Our target is a DUF5611 domain-containing protein from the Methanomicrobia, and the sequence here may be just one domain of it: MGENISEYKFKRGFKPENERIRGIMEDIFEVKPAENGGKLTLRYGAIKELKAWVEDKKLFVETSSDLSVKDEKLILDTNKRFRDFLEEATGYTAKERLKAAKKAVAGE

The site is a largely helical surface, bordered by strands and loops, where nonpolar side chains lie among charged ones. Facing it is a nanobody, which starts from this sequence: QLQLVESGGGLVQAGGSMRLSCAASGSLLGFWVGWHRQAPGKQRELVAAILIGDTVYDDSVKGRFTISRDNTKNTVYLQMNSLKVEDTAVYYCARMDFLNMEPLYWGQGTQVTVSS

Modelled complex:
């Protein structure tokens, strides 16, 4: 209930395939994600749970944060890896995703 | 309960400078803190955000605005230089999720008016 689910489109040339997402998760976070019901799950740094899956040609990402983490370097590292994961998976930069967030704030 | 209080807004001539402050009643560690603005008849937009030492800026303010944090005071600042009439807006401080940058708590806003 404290988790947020976000959905992301894939840029042209970035295939909406679970096995590609698994490989990116392994590369970026340096851990092997678990898989249950087609959903890939890992824990890293200040992320208590990152769950990712492909459905309807979109990437779905559900996260929960570990607020007990106070190490600034680990917080920054975790955020950087998460941004890198989204960019590698979707093909959209953080700047492009930020532009989409402006539209969401206005629509709420 | 977290509270965010903006201050420093007002009237300024084009080309001038102004500094906004956002004082938090609790820790900002582990969150993005961002300045958003809403001009009359326009949508609220993110202007700048900071996570510890990392910053992001909207292209329209890059090179003119600087976001910074004073760790000793739980306070975030927005230094606005070379102000333009189109920077006129209500400026809101927000504490935002550190991963998806979703605003979780908002301040009351402070009016900035840039006159020609």

Residues are numbered sequentially along each chain, with no antibody numbering scheme. Both the structures and the binding effects are model predictions, so experiments might tell a different story. Each variant is made from the best design so far, which we call the baseline, and compared with it.

We begin in the binder's CDR3 with Phe98Glu. The phenylalanine rests against the target's Ala46, Ser65, Ile75, Thr78 and Asn79, and its backbone hydrogen-bonds to Asn79. Predicted affinity falls sharply. The variant cannot be placed reliably on the target, probably because a carboxylate is costly to bury in this uncharged, partly greasy patch.

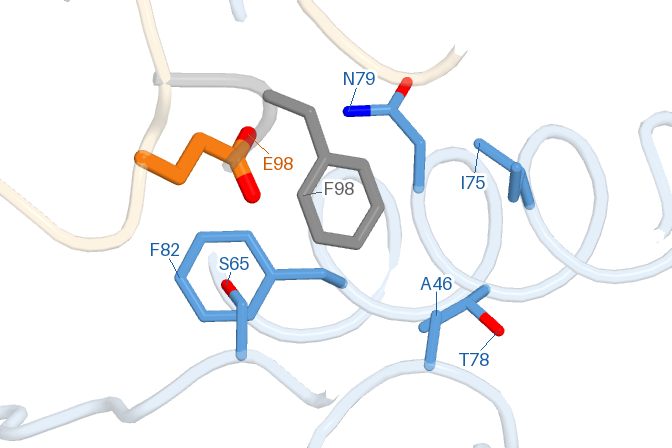
Phe98Glu overlaid on the baseline pose, with the old side chain gray, the new one orange, and target residues including Ala46, Ile75 and Asn79 blue. These views use one predicted model apiece and draw its polar contacts as dashes; the text goes by what most predictions agree on, which may be fewer bonds.

Phe98Lys puts the opposite charge in place of the same ring, beside the target's Ile75 and Thr78. This is a far poorer predicted binder, again with no dependable binding geometry. Since both signs fare badly, the position seems to dislike charge itself.

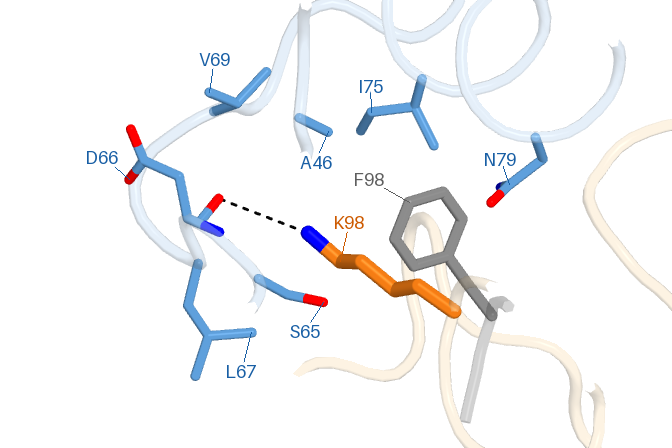
Phe98Lys with the target's Ala46, Ser65, Ile75 and Asn79.

Further along CDR3, Asn100Ser shortens a side chain that only grazes the target's Asn4 and Ser6. Predicted affinity is about the same, and we keep the asparagine. Serine brushes the target's Ser6, Tyr8 and Phe82, so presumably neither residue contributes much.

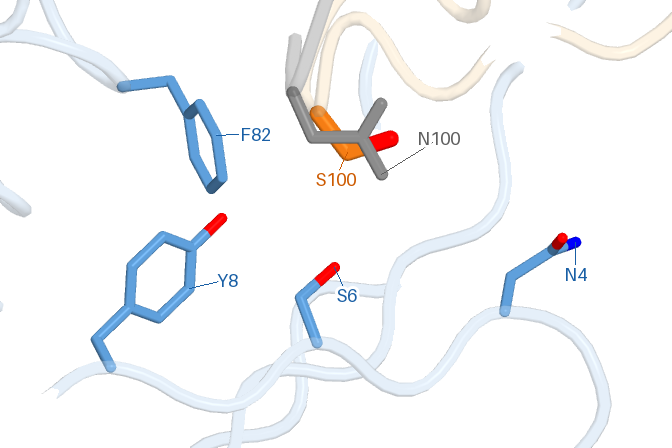
Asn100Ser with the target's Asn4, Ser6, Tyr8 and Phe82.

Next door, Leu99Glu replaces a leucine nestled against the target's Ile47, Thr63 and Phe82. The variant is expected to be a much weaker binder. Its placement is uncertain, but the likely trouble is that these neighbours offer a charge little in exchange for the water it gives up.

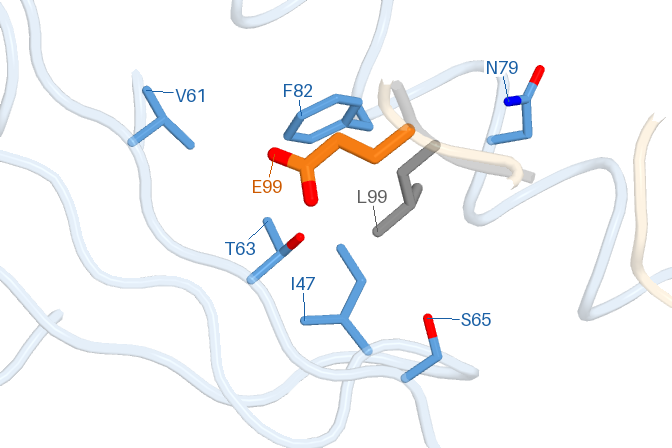
Leu99Glu overlaid on the baseline pose, with the target's Ile47, Thr63 and Phe82.

Phe98Ile exchanges the ring lying among the target's Ala46, Ser65, Ile75, Thr78 and Asn79 for a smaller hydrocarbon. It is inferior by the score, though less drastically than the charged versions. The backbone hydrogen bond to Asn79 survives, but the side-chain packing goes. Isoleucine branches right beside the backbone, which may be an awkward shape here.

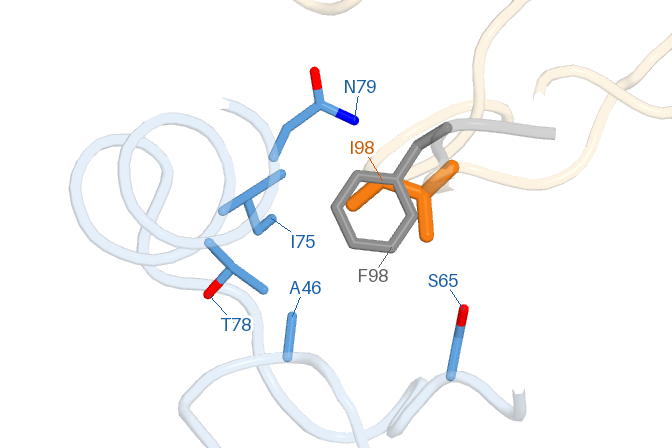
Phe98Ile with the target's Ala46, Ser65, Ile75, Thr78 and Asn79.

Now to CDR1, where Gly30Asn adds a side chain to a residue that just skims the target's Ile75. Predicted affinity rises, and Asn30 enters the baseline. The asparagine leans on the target's Leu67 and hydrogen-bonds to Lys70 and the backbone of Val69. A short amide, able to both donate and accept hydrogen bonds, seems well matched to this target loop.

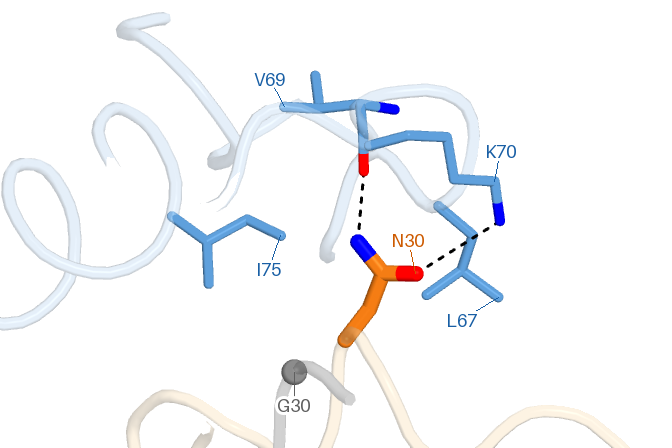
Gly30Asn with the target's Leu67, Val69, Lys70 and Ile75.

In CDR2, Ile52Gln alters a residue lying against Glu72, Ile75 and Leu76 on a target helix. The result is a much poorer predicted binder, for which no trustworthy complex emerges. A polar amide is probably a poor cover for the helix's hydrophobic face.

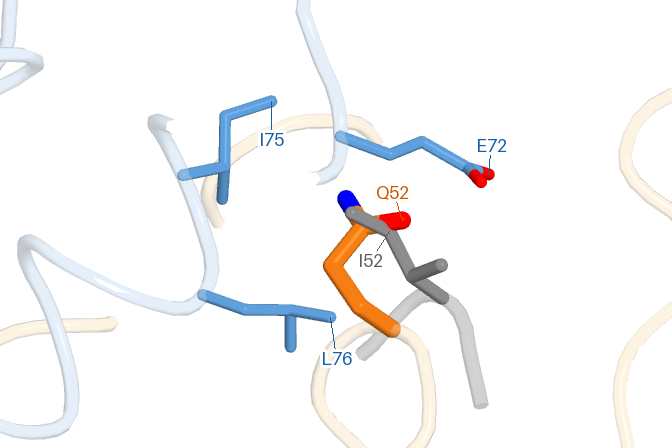
Ile52Gln with the target's Glu72, Ile75 and Leu76.

Asn100Asp introduces a negative charge where the binder's asparagine lightly meets the target's Asn4, Ser6 and Thr63. The variant is roughly level by the score, so the baseline stands. Aspartate makes only glancing contact with the target's Asn4, Ser6, Tyr8 and Phe82, which again suggests a tolerant position on the rim.

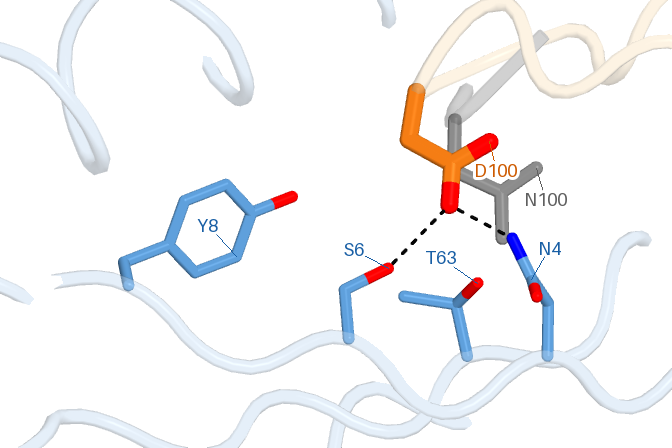
Asn100Asp with the target's Asn4, Ser6, Tyr8 and Thr63.

Phe98Asn tries a small, neutral, polar group in place of the ring that spans the target's Ala46, Ser65 and the helix around Ile75. Predicted affinity falls steeply. Asparagine keeps the backbone bond to the target's Asn79 and adds a hydrogen bond to Ser65, but the ring's packing is gone. Meanwhile the binder's Asn30 trades its contacts with the target's Leu67 and Val69 for Ile75. A new hydrogen bond apparently cannot repay those losses.

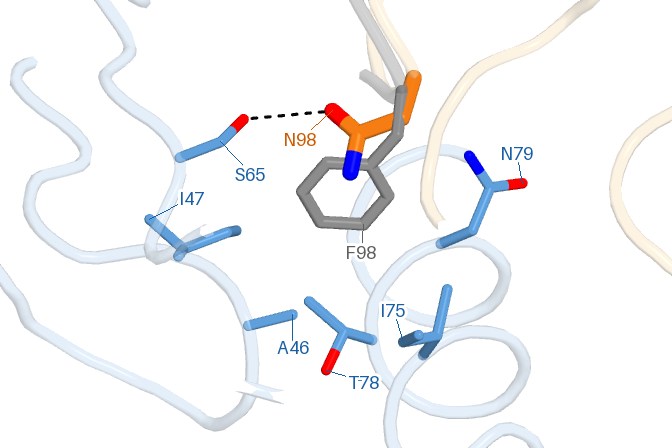
Phe98Asn with the target's Ala46, Ser65, Ile75 and Asn79.

Back in CDR1, Trp32Asn removes a large aromatic that has only marginal contact with the target's Asn79. This variant is far inferior by the score and has no reliable pose. The target contacts don't explain that; perhaps the ring supports the binder's own loops.

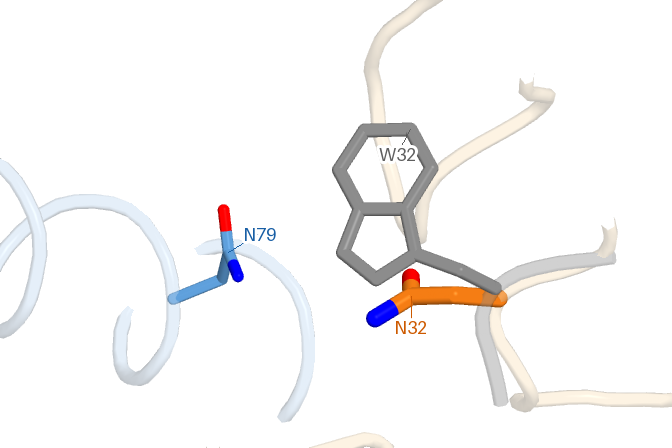
Trp32Asn overlaid on the baseline pose, with the target's Asn79.

Leu99Trp enlarges the CDR3 side chain that sits against the target's Ile47, Thr63 and Phe82. We get a far poorer predicted binder. The nanobody shifts, and tryptophan lies on the target's Tyr8, Tyr92 and Arg97 instead. The binder's Asn30, Phe31 and Phe98 lose their contacts with the target's Val69, Leu67 and Ala46, respectively. The double ring is probably too big for the leucine's niche.

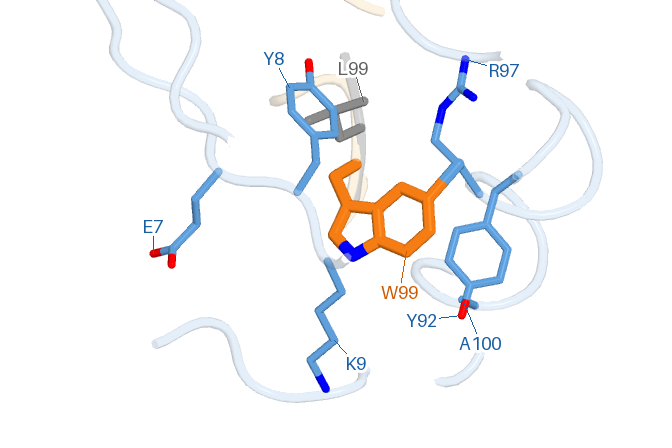
Leu99Trp, with the baseline overlaid on the variant's pose, near the target's Tyr8, Tyr92 and Arg97.

Leu99Tyr offers a single ring with a hydroxyl to those same target partners, Ile47, Thr63 and Phe82. Predicted affinity falls a long way, and no convincing arrangement is found. Taken with glutamate and tryptophan, this points to a niche that prefers something compact and nonpolar.

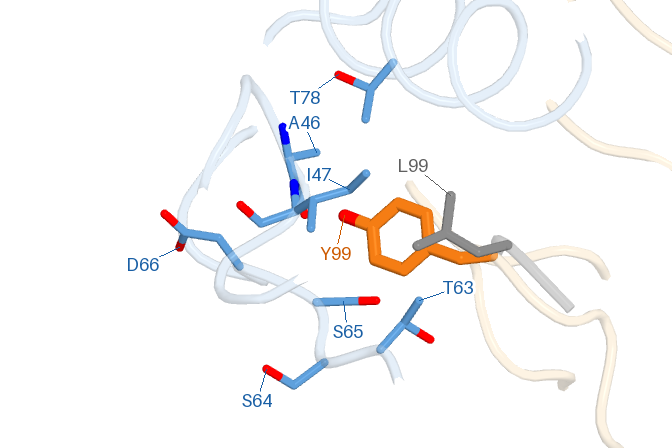
Leu99Tyr overlaid on the baseline pose, with the target's Ala46, Ile47, Thr63 and Ser65.

Glu102Arg reverses a charge in the binder's CDR3, where glutamate scarcely reaches the target's Asn4. The variant is expected to be a stronger binder, so Arg102 joins Asn30 in the baseline. Arginine hydrogen-bonds to the backbone of the target's Glu3 and Ile5. The likely advantage is its reach and its ability to donate to backbone carbonyls, which glutamate lacks.

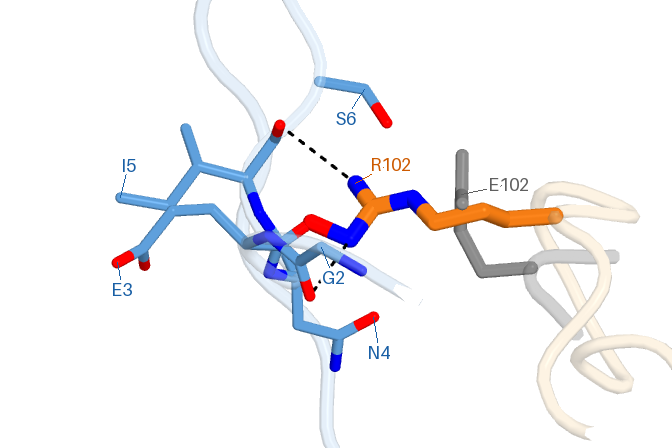
Glu102Arg with the target's Glu3, Asn4 and Ile5.

Now consider Phe98Leu. In the current baseline, the ring contacts the target's Ala46, Ile75, Thr78 and Asn79. The variant is a better predicted binder, and we carry the substitution forward. Leucine keeps the packing against Ile75 and the backbone bond to Asn79, but touches less overall, so contacts alone don't explain the gain. It may simply fit more comfortably, being nonpolar, smaller than phenylalanine, and branched further out than isoleucine.

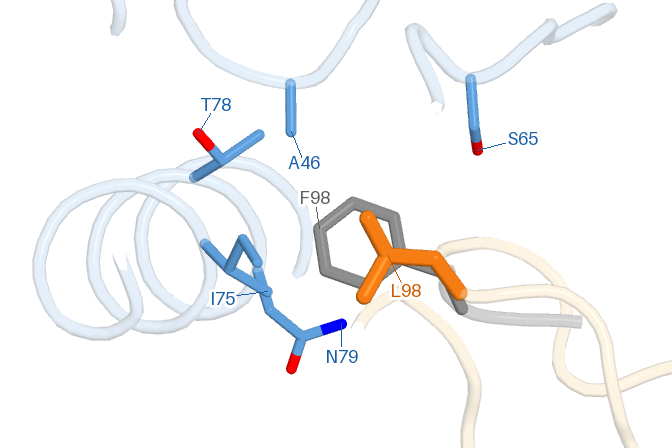
Phe98Leu with the target's Ala46, Ile75, Thr78 and Asn79.

Asp58Arg reverses a charge in CDR2, where aspartate forms a salt bridge with the target's Lys102. Predicted affinity falls heavily. The nanobody adopts a different pose, with arginine lying against the target's Val105 and hydrogen-bonding to its backbone. Turning an attraction to the lysine into a repulsion plausibly drives the move.

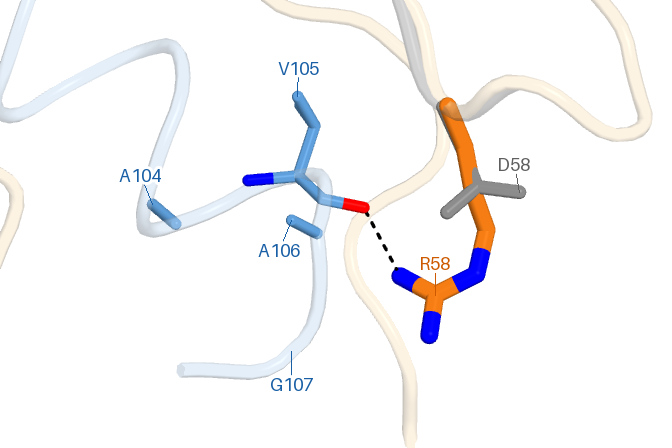
Asp58Arg, with the baseline overlaid on the variant's pose, near the target's Ala104, Val105 and Ala106.

Trp32Tyr swaps one aromatic for another in CDR1, where tryptophan sits at the fringe of the target's Asn79 and Arg83. Predicted affinity hardly moves, and tryptophan stays. Tyrosine both presses against Asn79 and hydrogen-bonds to it, without evident benefit. Set beside the asparagine variant, this suggests that having a ring here matters more than bonding to the target.

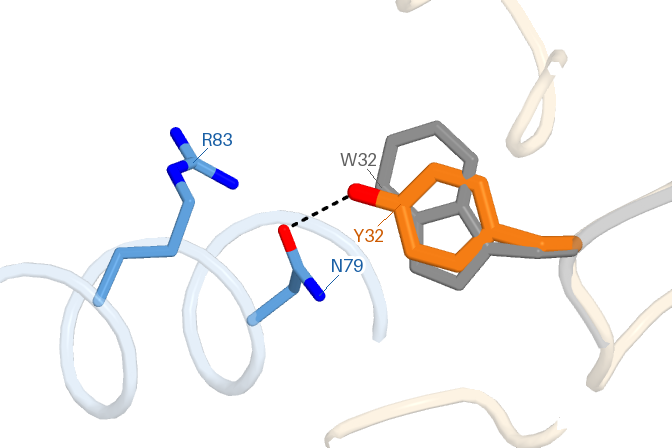
Trp32Tyr with the target's Asn79 and Arg83.

The best design overall is therefore Gly30Asn/Phe98Leu/Glu102Arg. It is a far better predicted binder than the start, and its interface is modelled with confidence. Here is its sequence: QLQLVESGGGLVQAGGSMRLSCAASGSLLNFWVGWHRQAPGKQRELVAAILIGDTVYDDSVKGRFTISRDNTKNTVYLQMNSLKVEDTAVYYCARMDLLNMRPLYWGQGTQVTVSS

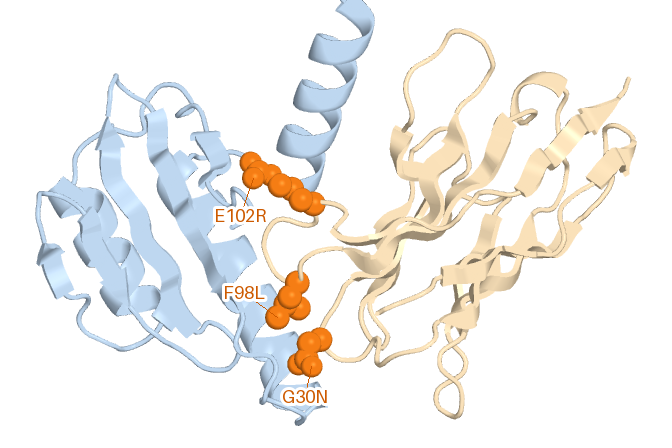
The whole final complex, with the target pale blue, the binder pale orange, and the side chains of Gly30Asn/Phe98Leu/Glu102Arg as orange spheres.

So what does this target want from a binder? At the centre, the predictions favor nonpolar side chains of particular shapes. The binder's Leu98 meets the target's Ile75 while its backbone bonds to Asn79, and the binder's Leu99 fits against the target's Ile47, Thr63 and Phe82. The binder's Ile52 covers the target helix at Ile75 and Leu76. Its Leu29, Phe31 and Leu51 add further packing, although no variant tests them.

Around that centre, the predictions favor specific polar partners: an asparagine at binder position 30 and an arginine at 102, both bonding to the target's backbone, and an aspartate at 58 opposite the target's Lys102. Binder position 32 appears to need an aromatic ring, while 100 accepts asparagine, serine or aspartate about equally.

On the binder, the predictions argue against charged or polar residues at 98, and less strongly against isoleucine there. They also disfavor an acid or a bulky ring at 99, an amide at 32 or 52, and a positive charge at 58. In these models, added hydrogen bonds pay off at the edges of the site when the nonpolar centre stays intact.